The target was an OmpA-like domain-containing protein from an unclassified Nitrobacter.

Target sequence: MAALLKSNPTLKIFIIGHTDGKGEFEYNIKLSGKRATAVAIVLTKDHEISAARIITRGLGPLAPVATNRTEDGREKNRRVELVEQ

Starting nanobody (VHH), numbered sequentially along the chain: QVQLVESGGGLAKPGGSLRLSCVATGTPIILYNAGWYRQAPGKDRELVAEIDLVDKTKYADSVKGRFTISRDDAKNAVYLQMSDLKSEDTAVYYCNIGPKFRLRPGSRLDDYWGQGTRVTVSS

Co-folded model of the target and the binder:
Amino acid sequence: MAALLKSNPTLKIFIIGHTDGKGEFEYNIKLSGKRATAVAIVLTKDHEISAARIITRGLGPLAPVATNRTEDGREKNRRVELVEQ
Amino acid sequence: QVQLVESGGGLAKPGGSLRLSCVATGTPIILYNAGWYRQAPGKDRELVAEIDLVDKTKYADSVKGRFTISRDDAKNAVYLQMSDLKSEDTAVYYCNIGPKFRLRPGSRLDDYWGQGTRVTVSS
């Protein structure tokens, strides 16, 4: 991801954090937001990507990509997505 | 290259205290859950304490009320405050960091382990 952002200097992204469906909703909102900001910090500090090119959000469990009924599905939901604006 | 370096181990008497430190280089710990594990001679490595990205903690039953894990993301460090030490706490203590999420797209984030610091509790 960092290389793509460097080779395309006008590219802007969303960084969107997610959790699985286990646990308290408000905890999952906080956790997913922290995951997103942690990834953004790595991109800005360690890869010199401008903070102006990045928007972070935490969605908690609200956007699953797999079932939360199995551990395999939950593992797929525990993710941070980098998405073109 | 990622490295975890533990310090603060040594010899203590029963009832004493030690503070373990783990400093990471090569990766920012803000991405990871962090934890302390220990291994006594002839035994399997066991979880002692873990702390997540929002400072939620877990402890082994044998150390609850006596040990406290903390993290300092700005110093890239994880700590274990050990109080009321007992002979059964004698072990090599290992720092661990590991992610609980995947990047999409992106490379897998790996788990990392330190080399260990020895704690000996004897009268």

All structures and effects on binding described here were predicted by computer rather than measured.

## Candidate 1: F101Y and L103I

The predicted affinity of the F101Y/L103I variant, set against the starting sequence, came out ahead. In the binder's CDR3, Y101 kept the phenylalanine's contacts with target R35, R78 and V80 but gave up V39. I103 still touched target V39, though no longer V80, and binder K100 gained a backbone hydrogen bond to target R78. A ring bearing a hydroxyl may suit a site flanked by arginines, but neither mutation was tested alone. Both entered the parent sequence.

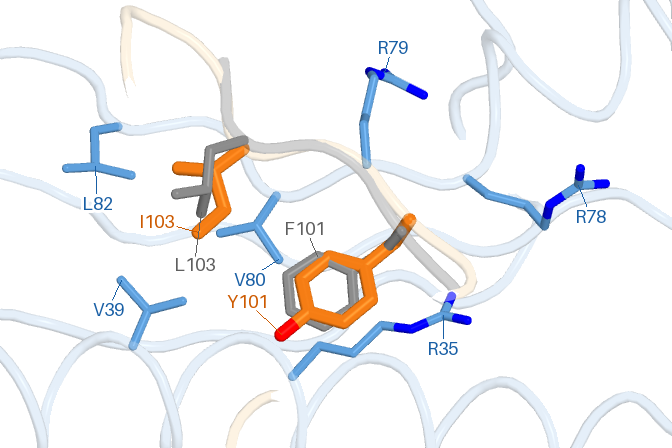
F101Y and L103I near target R35, V39, R78 and V80, with old side chains in gray, new ones in orange and target residues in blue. The close-ups each come from a single predicted structure, whose polar contacts are dashed; the description keeps to bonds found in a majority of the models.

## Candidate 2: L53I and Y101W

It seemed from the prediction that L53I with Y101W left affinity far lower. In CDR2, I53 added target L31 to its contacts with helical K34 and R35, while W101 added target R79. However, binder K100 lost its backbone hydrogen bond to target R35, and binder R102 its salt bridge to target E75. The bulkier ring may have displaced the loop, and the parent sequence was retained.

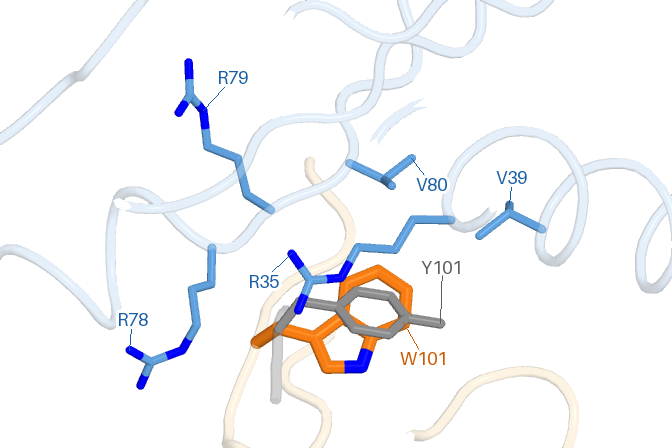
Y101W beside target R35, V39, R78, R79 and V80.

## Candidate 3: D52G and Y101R

D52G and Y101R, when placed in the parent sequence, caused a large unfavorable shift in predicted binding. No reliable complex was obtained. Glycine removed the CDR2 carboxylate that had hydrogen-bonded to target Y27, and arginine brought positive charge to a position between target R35 and R78. Either change could have been harmful.

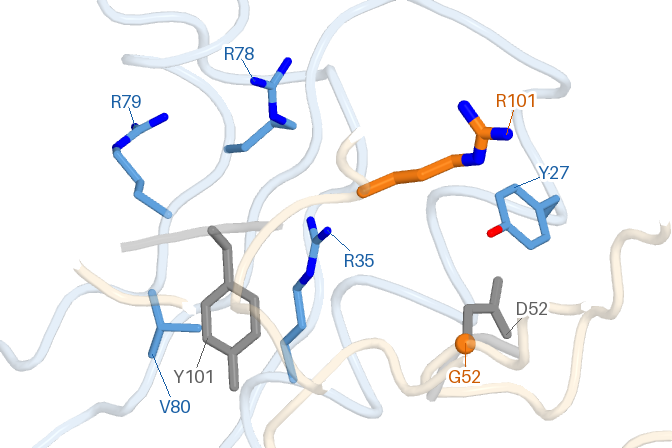
Y101R and D52G overlaid on the parent pose, with target Y27, R35, R78 and V80.

## Candidate 4: R102S

The computed affinity of the R102S variant exceeded that of the parent sequence. Serine gave up the salt bridge to target E75 but preserved the main-chain hydrogen bonds with target R78 and V80. The salt bridge was therefore dispensable in the model. A small, neutral residue may have been easier to accommodate near target R78 and R79, and R102S was carried forward.

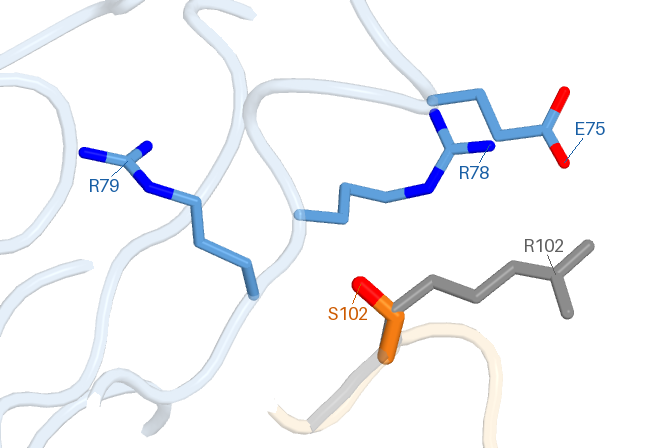
R102S with target E75, R78 and R79.

## Candidate 5: K100E and Y101E

K100E together with Y101E appeared to leave predicted affinity much lower, with no dependable binding geometry. In the parent sequence, K100 had formed backbone hydrogen bonds to target R35 and R78, and Y101 had rested against both. Glutamates might have seemed natural partners for these arginines, but opposite charge evidently did not make up for what was removed, which included the aromatic ring.

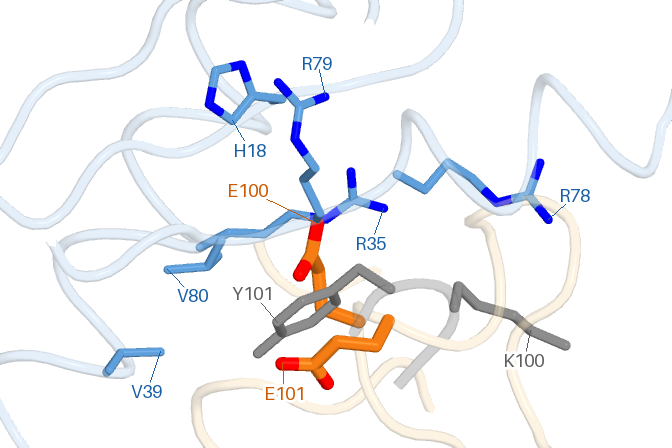
K100E and Y101E overlaid on the parent pose, near target R35, R78 and V80.

## Candidate 6: L31I

Introducing L31I into the parent sequence shifted modelled binding sharply for the worse. Binder L31, in CDR1, had covered a hydrophobic helical patch formed by target A38, V39 and V42. Isoleucine kept A38 and V39 but lost V42. Because the two residues are isomers, this single mutation pointed to shape: leucine branches farther from the backbone and probably spanned the patch better.

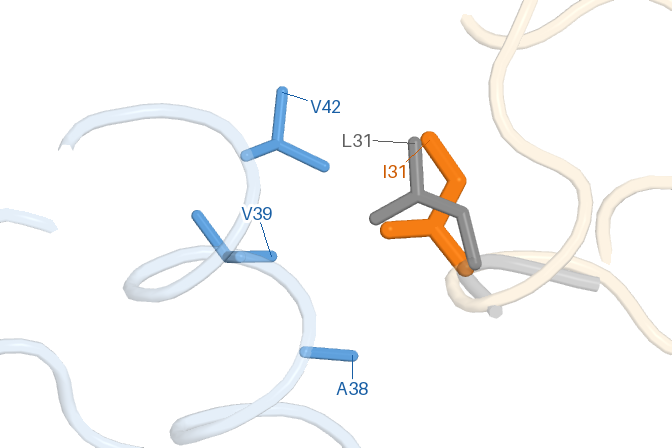
Binder L31I facing target A38, V39 and V42.

## Candidate 7: I30Y and K56I

Set against the parent sequence, the I30Y/K56I variant came out far behind in predicted affinity. In CDR1, Y30 touched target I41 in place of K34 and A38, whereas I56 in CDR2 maintained the contact with target Y27. Binder L53 gained target L31, but binder P28 lost target V42 and binder L31 lost target V39. These losses suggested that the large ring had unsettled CDR1, although K56I could also have contributed.

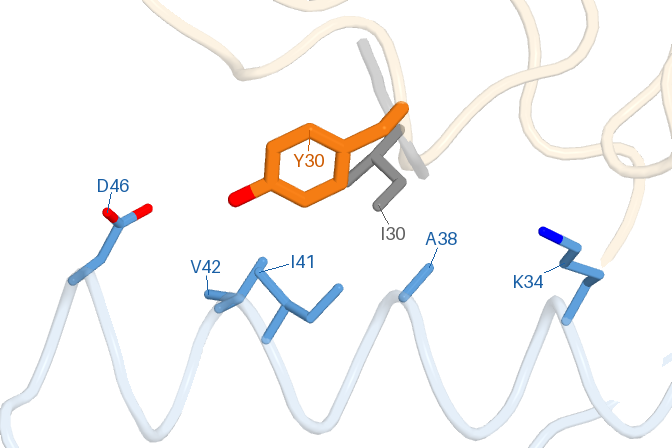
I30Y near target K34, A38, I41 and V42.

## Candidate 8: L31V and R104M

The calculations suggested that L31V with R104M left affinity lower. The shorter V31 reached only target A38, relinquishing V39 and V42. In CDR3, M104 held the main-chain hydrogen bonds to target V80 and L82 but lost the arginine's contact with R79. Both mutations thinned the packing, yet the predicted loss was milder than for L31I alone, a difference the contacts did not explain.

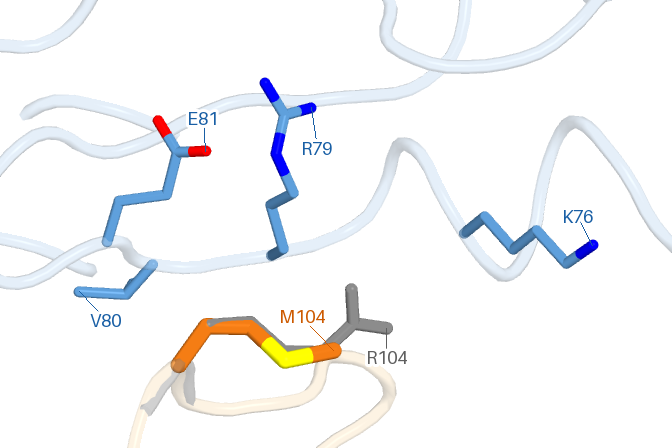
R104M beside target R79, V80 and E81.

## Candidate 9: Y101E and R104K

Y101E and R104K, when added to the parent sequence, moved predicted binding strongly in the unfavorable direction. The complex could not be modelled with confidence. Lysine preserved the charge of R104, which had lain against target R79, whereas glutamate stripped away the ring that met target R35, R78 and V80. Y101E, shared with candidate 5, was the likelier cause but was not isolated.

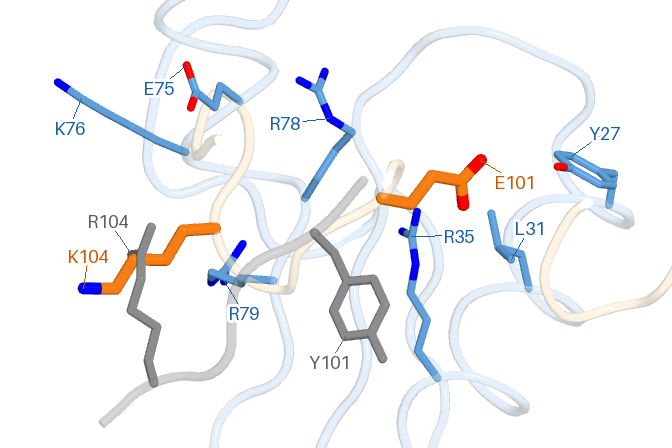
R104K and Y101E overlaid on the parent pose, with target R35, E75, R78 and R79.

## Candidate 10: L31D and I103M

The expected affinity of the L31D/I103M variant fell far below that of the parent sequence, and its placement on the target was uncertain. Binder L31 and I103 had both contacted target V39. Aspartate would have had to shed water to put its charge against this nonpolar surface, a plausible penalty. The effect of the flexible methionine could not be separated from it.

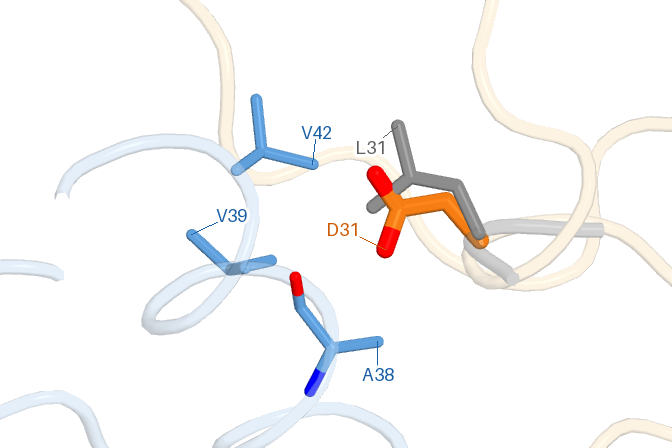
Binder L31D overlaid on the parent pose, facing target A38, V39 and V42.

## Candidate 11: Y101R

By prediction, Y101R alone left affinity far lower and yielded no trustworthy complex. The tyrosine's packing against target R35, R78 and V80 had been traded for a flexible, positive side chain that the target arginines probably repelled. This mutation could by itself have accounted for candidate 3, leaving the effect of D52G unknown.

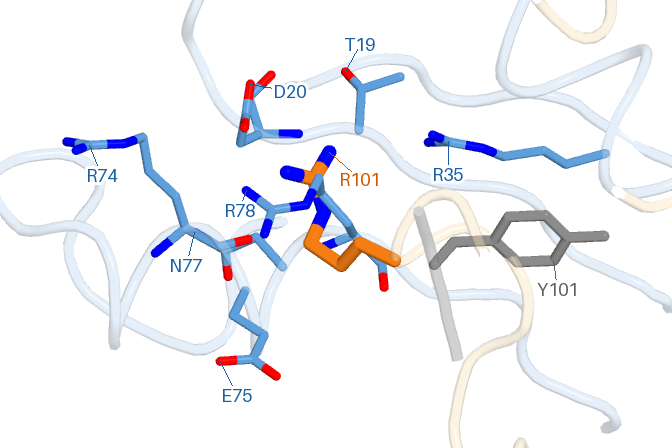
Y101R overlaid on the parent pose, near target D20, R35, E75 and R78.

## Candidate 12: S102P

S102P, when placed in the parent sequence, produced a large adverse shift in computed binding, and no convincing docked structure emerged. S102 had paired its main chain with target R78 and V80. Proline lacks an amide hydrogen and restricts backbone rotation, so it probably broke this pairing at the edge of the target's strand.

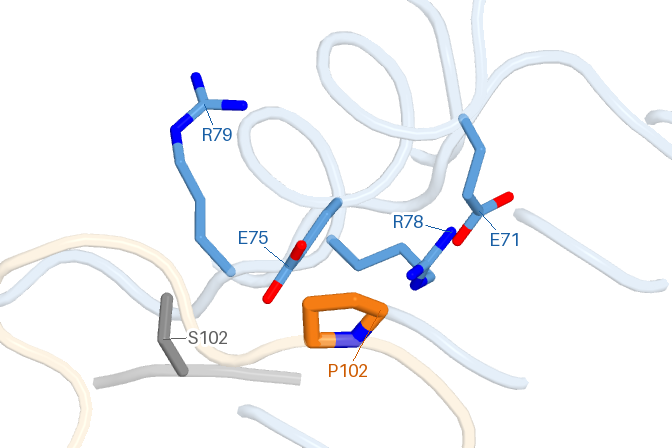
S102P overlaid on the parent pose, with target E75, R78 and R79.

## Candidate 13: L53N and Y101W

The predicted affinity of the L53N/Y101W variant lagged far behind that of the parent sequence. Polar N53 touched target L31 instead of K34 and R35, while W101 gained target V39 and R79 but left R35. Binder I30 moved from target K34 to I41. As in candidate 2, binder K100 lost its backbone hydrogen bond to target R35, which implicated tryptophan, although position 53 had changed on both occasions.

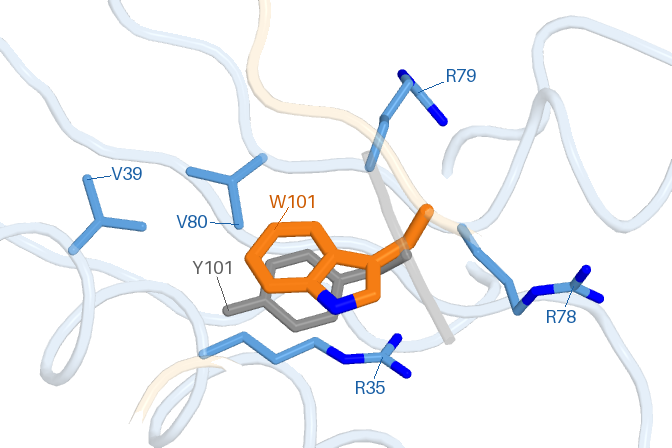
Y101W among target R35, V39, R78, R79 and V80.

## Candidate 14: N33T and R104H

It seemed that N33T with R104H left modelled affinity higher. Position 33 in CDR1 made no persistent target contact before or after. H104, like arginine, lay against target R79 and formed main-chain hydrogen bonds with V80 and L82. The contacts thus did not explain the gain. Less positive charge beside R79, or an indirect effect of threonine on loop shape, may have helped. Both mutations joined the parent sequence.

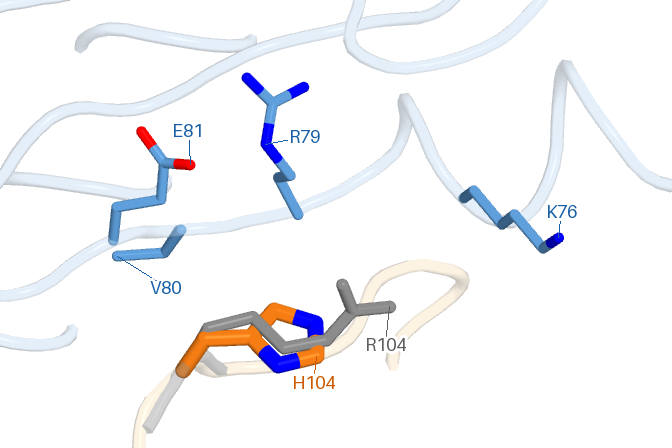
R104H beside target R79, V80 and E81.

## Candidate 15: I30L and I103A

Placing I30L and I103A in the parent sequence shifted predicted binding very unfavorably and left the complex poorly defined. I30 had fitted against target K34 and A38, and I103 against target V39. Leucine altered the branching at the first site, while alanine removed most of the hydrophobic side chain at the second. Either could have loosened the hold on the helix.

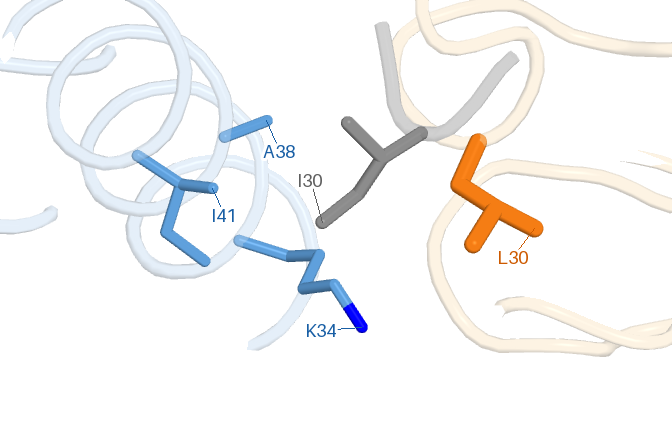
I30L overlaid on the parent pose, near target K34, A38 and I41.

## Candidate 16: S102A and I103L

In computed affinity, the S102A/I103L variant came out far behind the parent sequence. A102 kept the main-chain pairing and added a contact with target R79, while L103 touched target V80 instead of V39. Binder I30, K100 and P105 lost their contacts with target K34, R78 and L82, respectively. The link from K100 to R78 had first appeared alongside I103, hinting that isoleucine helped position the loop, though S102A may also have mattered.

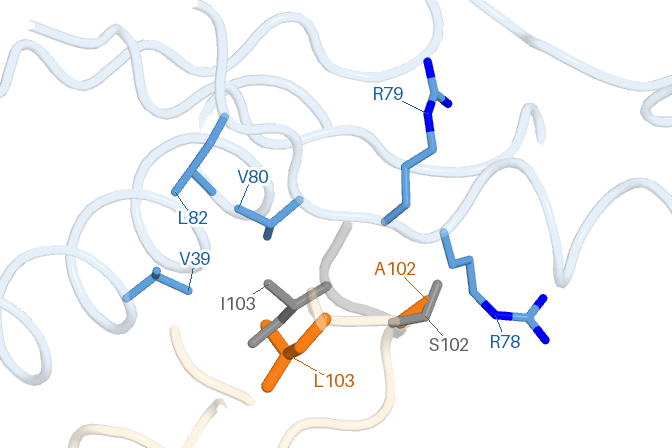
S102A and I103L with target V39, R78, R79, V80 and L82.

## Candidate 17: Y101V and S102E

Y101V with S102E appeared to leave predicted affinity much lower. V101 touched target R35 and R79 but lost R78 and V80, while E102 kept the main-chain pairing and also met R79. Binder D52, L53 and H104 gained packing against target Y27, L31 and E81, respectively, but binder I30, K100 and I103 lost their links to target K34, R35 and V39. Removing the ring may have let CDR3 slip, although the glutamate's part was unresolved.

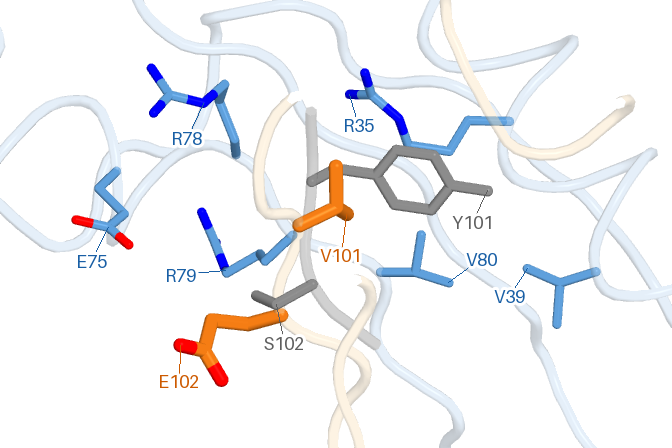
Y101V and S102E with target R35, V39, R78, R79 and V80.

## The final design and the target's preferences

Candidate 14 was the best overall, carrying N33T, F101Y, R102S, L103I and R104H. Its interface was modelled with confidence, and its predicted binding was far better than that of the starting nanobody.

Final sequence: QVQLVESGGGLAKPGGSLRLSCVATGTPIILYTAGWYRQAPGKDRELVAEIDLVDKTKYADSVKGRFTISRDDAKNAVYLQMSDLKSEDTAVYYCNIGPKYSIHPGSRLDDYWGQGTRVTVSS

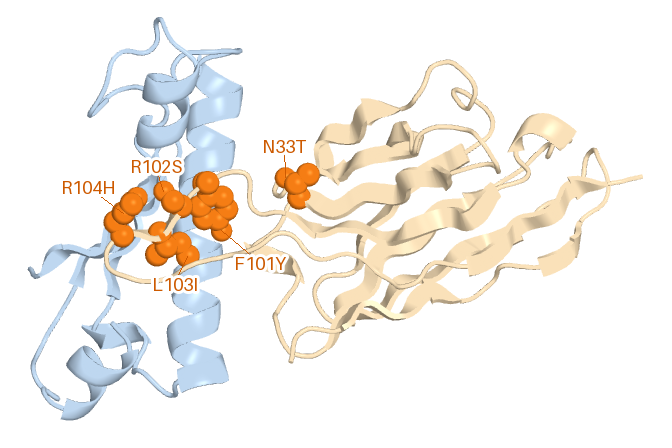
The final complex, with the target in pale blue, the binder in pale orange and side chains that differ from the start as orange spheres.

The predictions favored a binder whose CDR3 main chain paired with target R78, V80 and L82 through positions 102 and 104. Small, neutral serine served best at 102, and histidine at 104 was favored in combination with T33. Tyrosine was preferred at 101, against target R35, R78 and V80, and isoleucine at 103, against target V39. Binder K100 anchored the loop through backbone hydrogen bonds to target R35 and R78, and binder P105 rested on target M1 and L82.

Along the target's helical face, the predictions favored closely fitting aliphatic residues: leucine at binder 31 over A38, V39 and V42, isoleucine at 30 against K34 and A38, and leucine at 53 against K34 and R35. Binder P28 covered target V42, while binder D52, V54 and K56 gathered around target Y27, though their individual importance was not established.

The clearest mutations to avoid, each predicted to be harmful alone, were L31I, Y101R and S102P. Tryptophan, glutamate or valine at 101, valine or aspartate at 31, and replacements at 30, 53 or of I103 were also disfavored, but only in paired mutations. Overall, the predictions favored intact backbone hydrogen bonds and well-matched side-chain shape over added bulk or charge.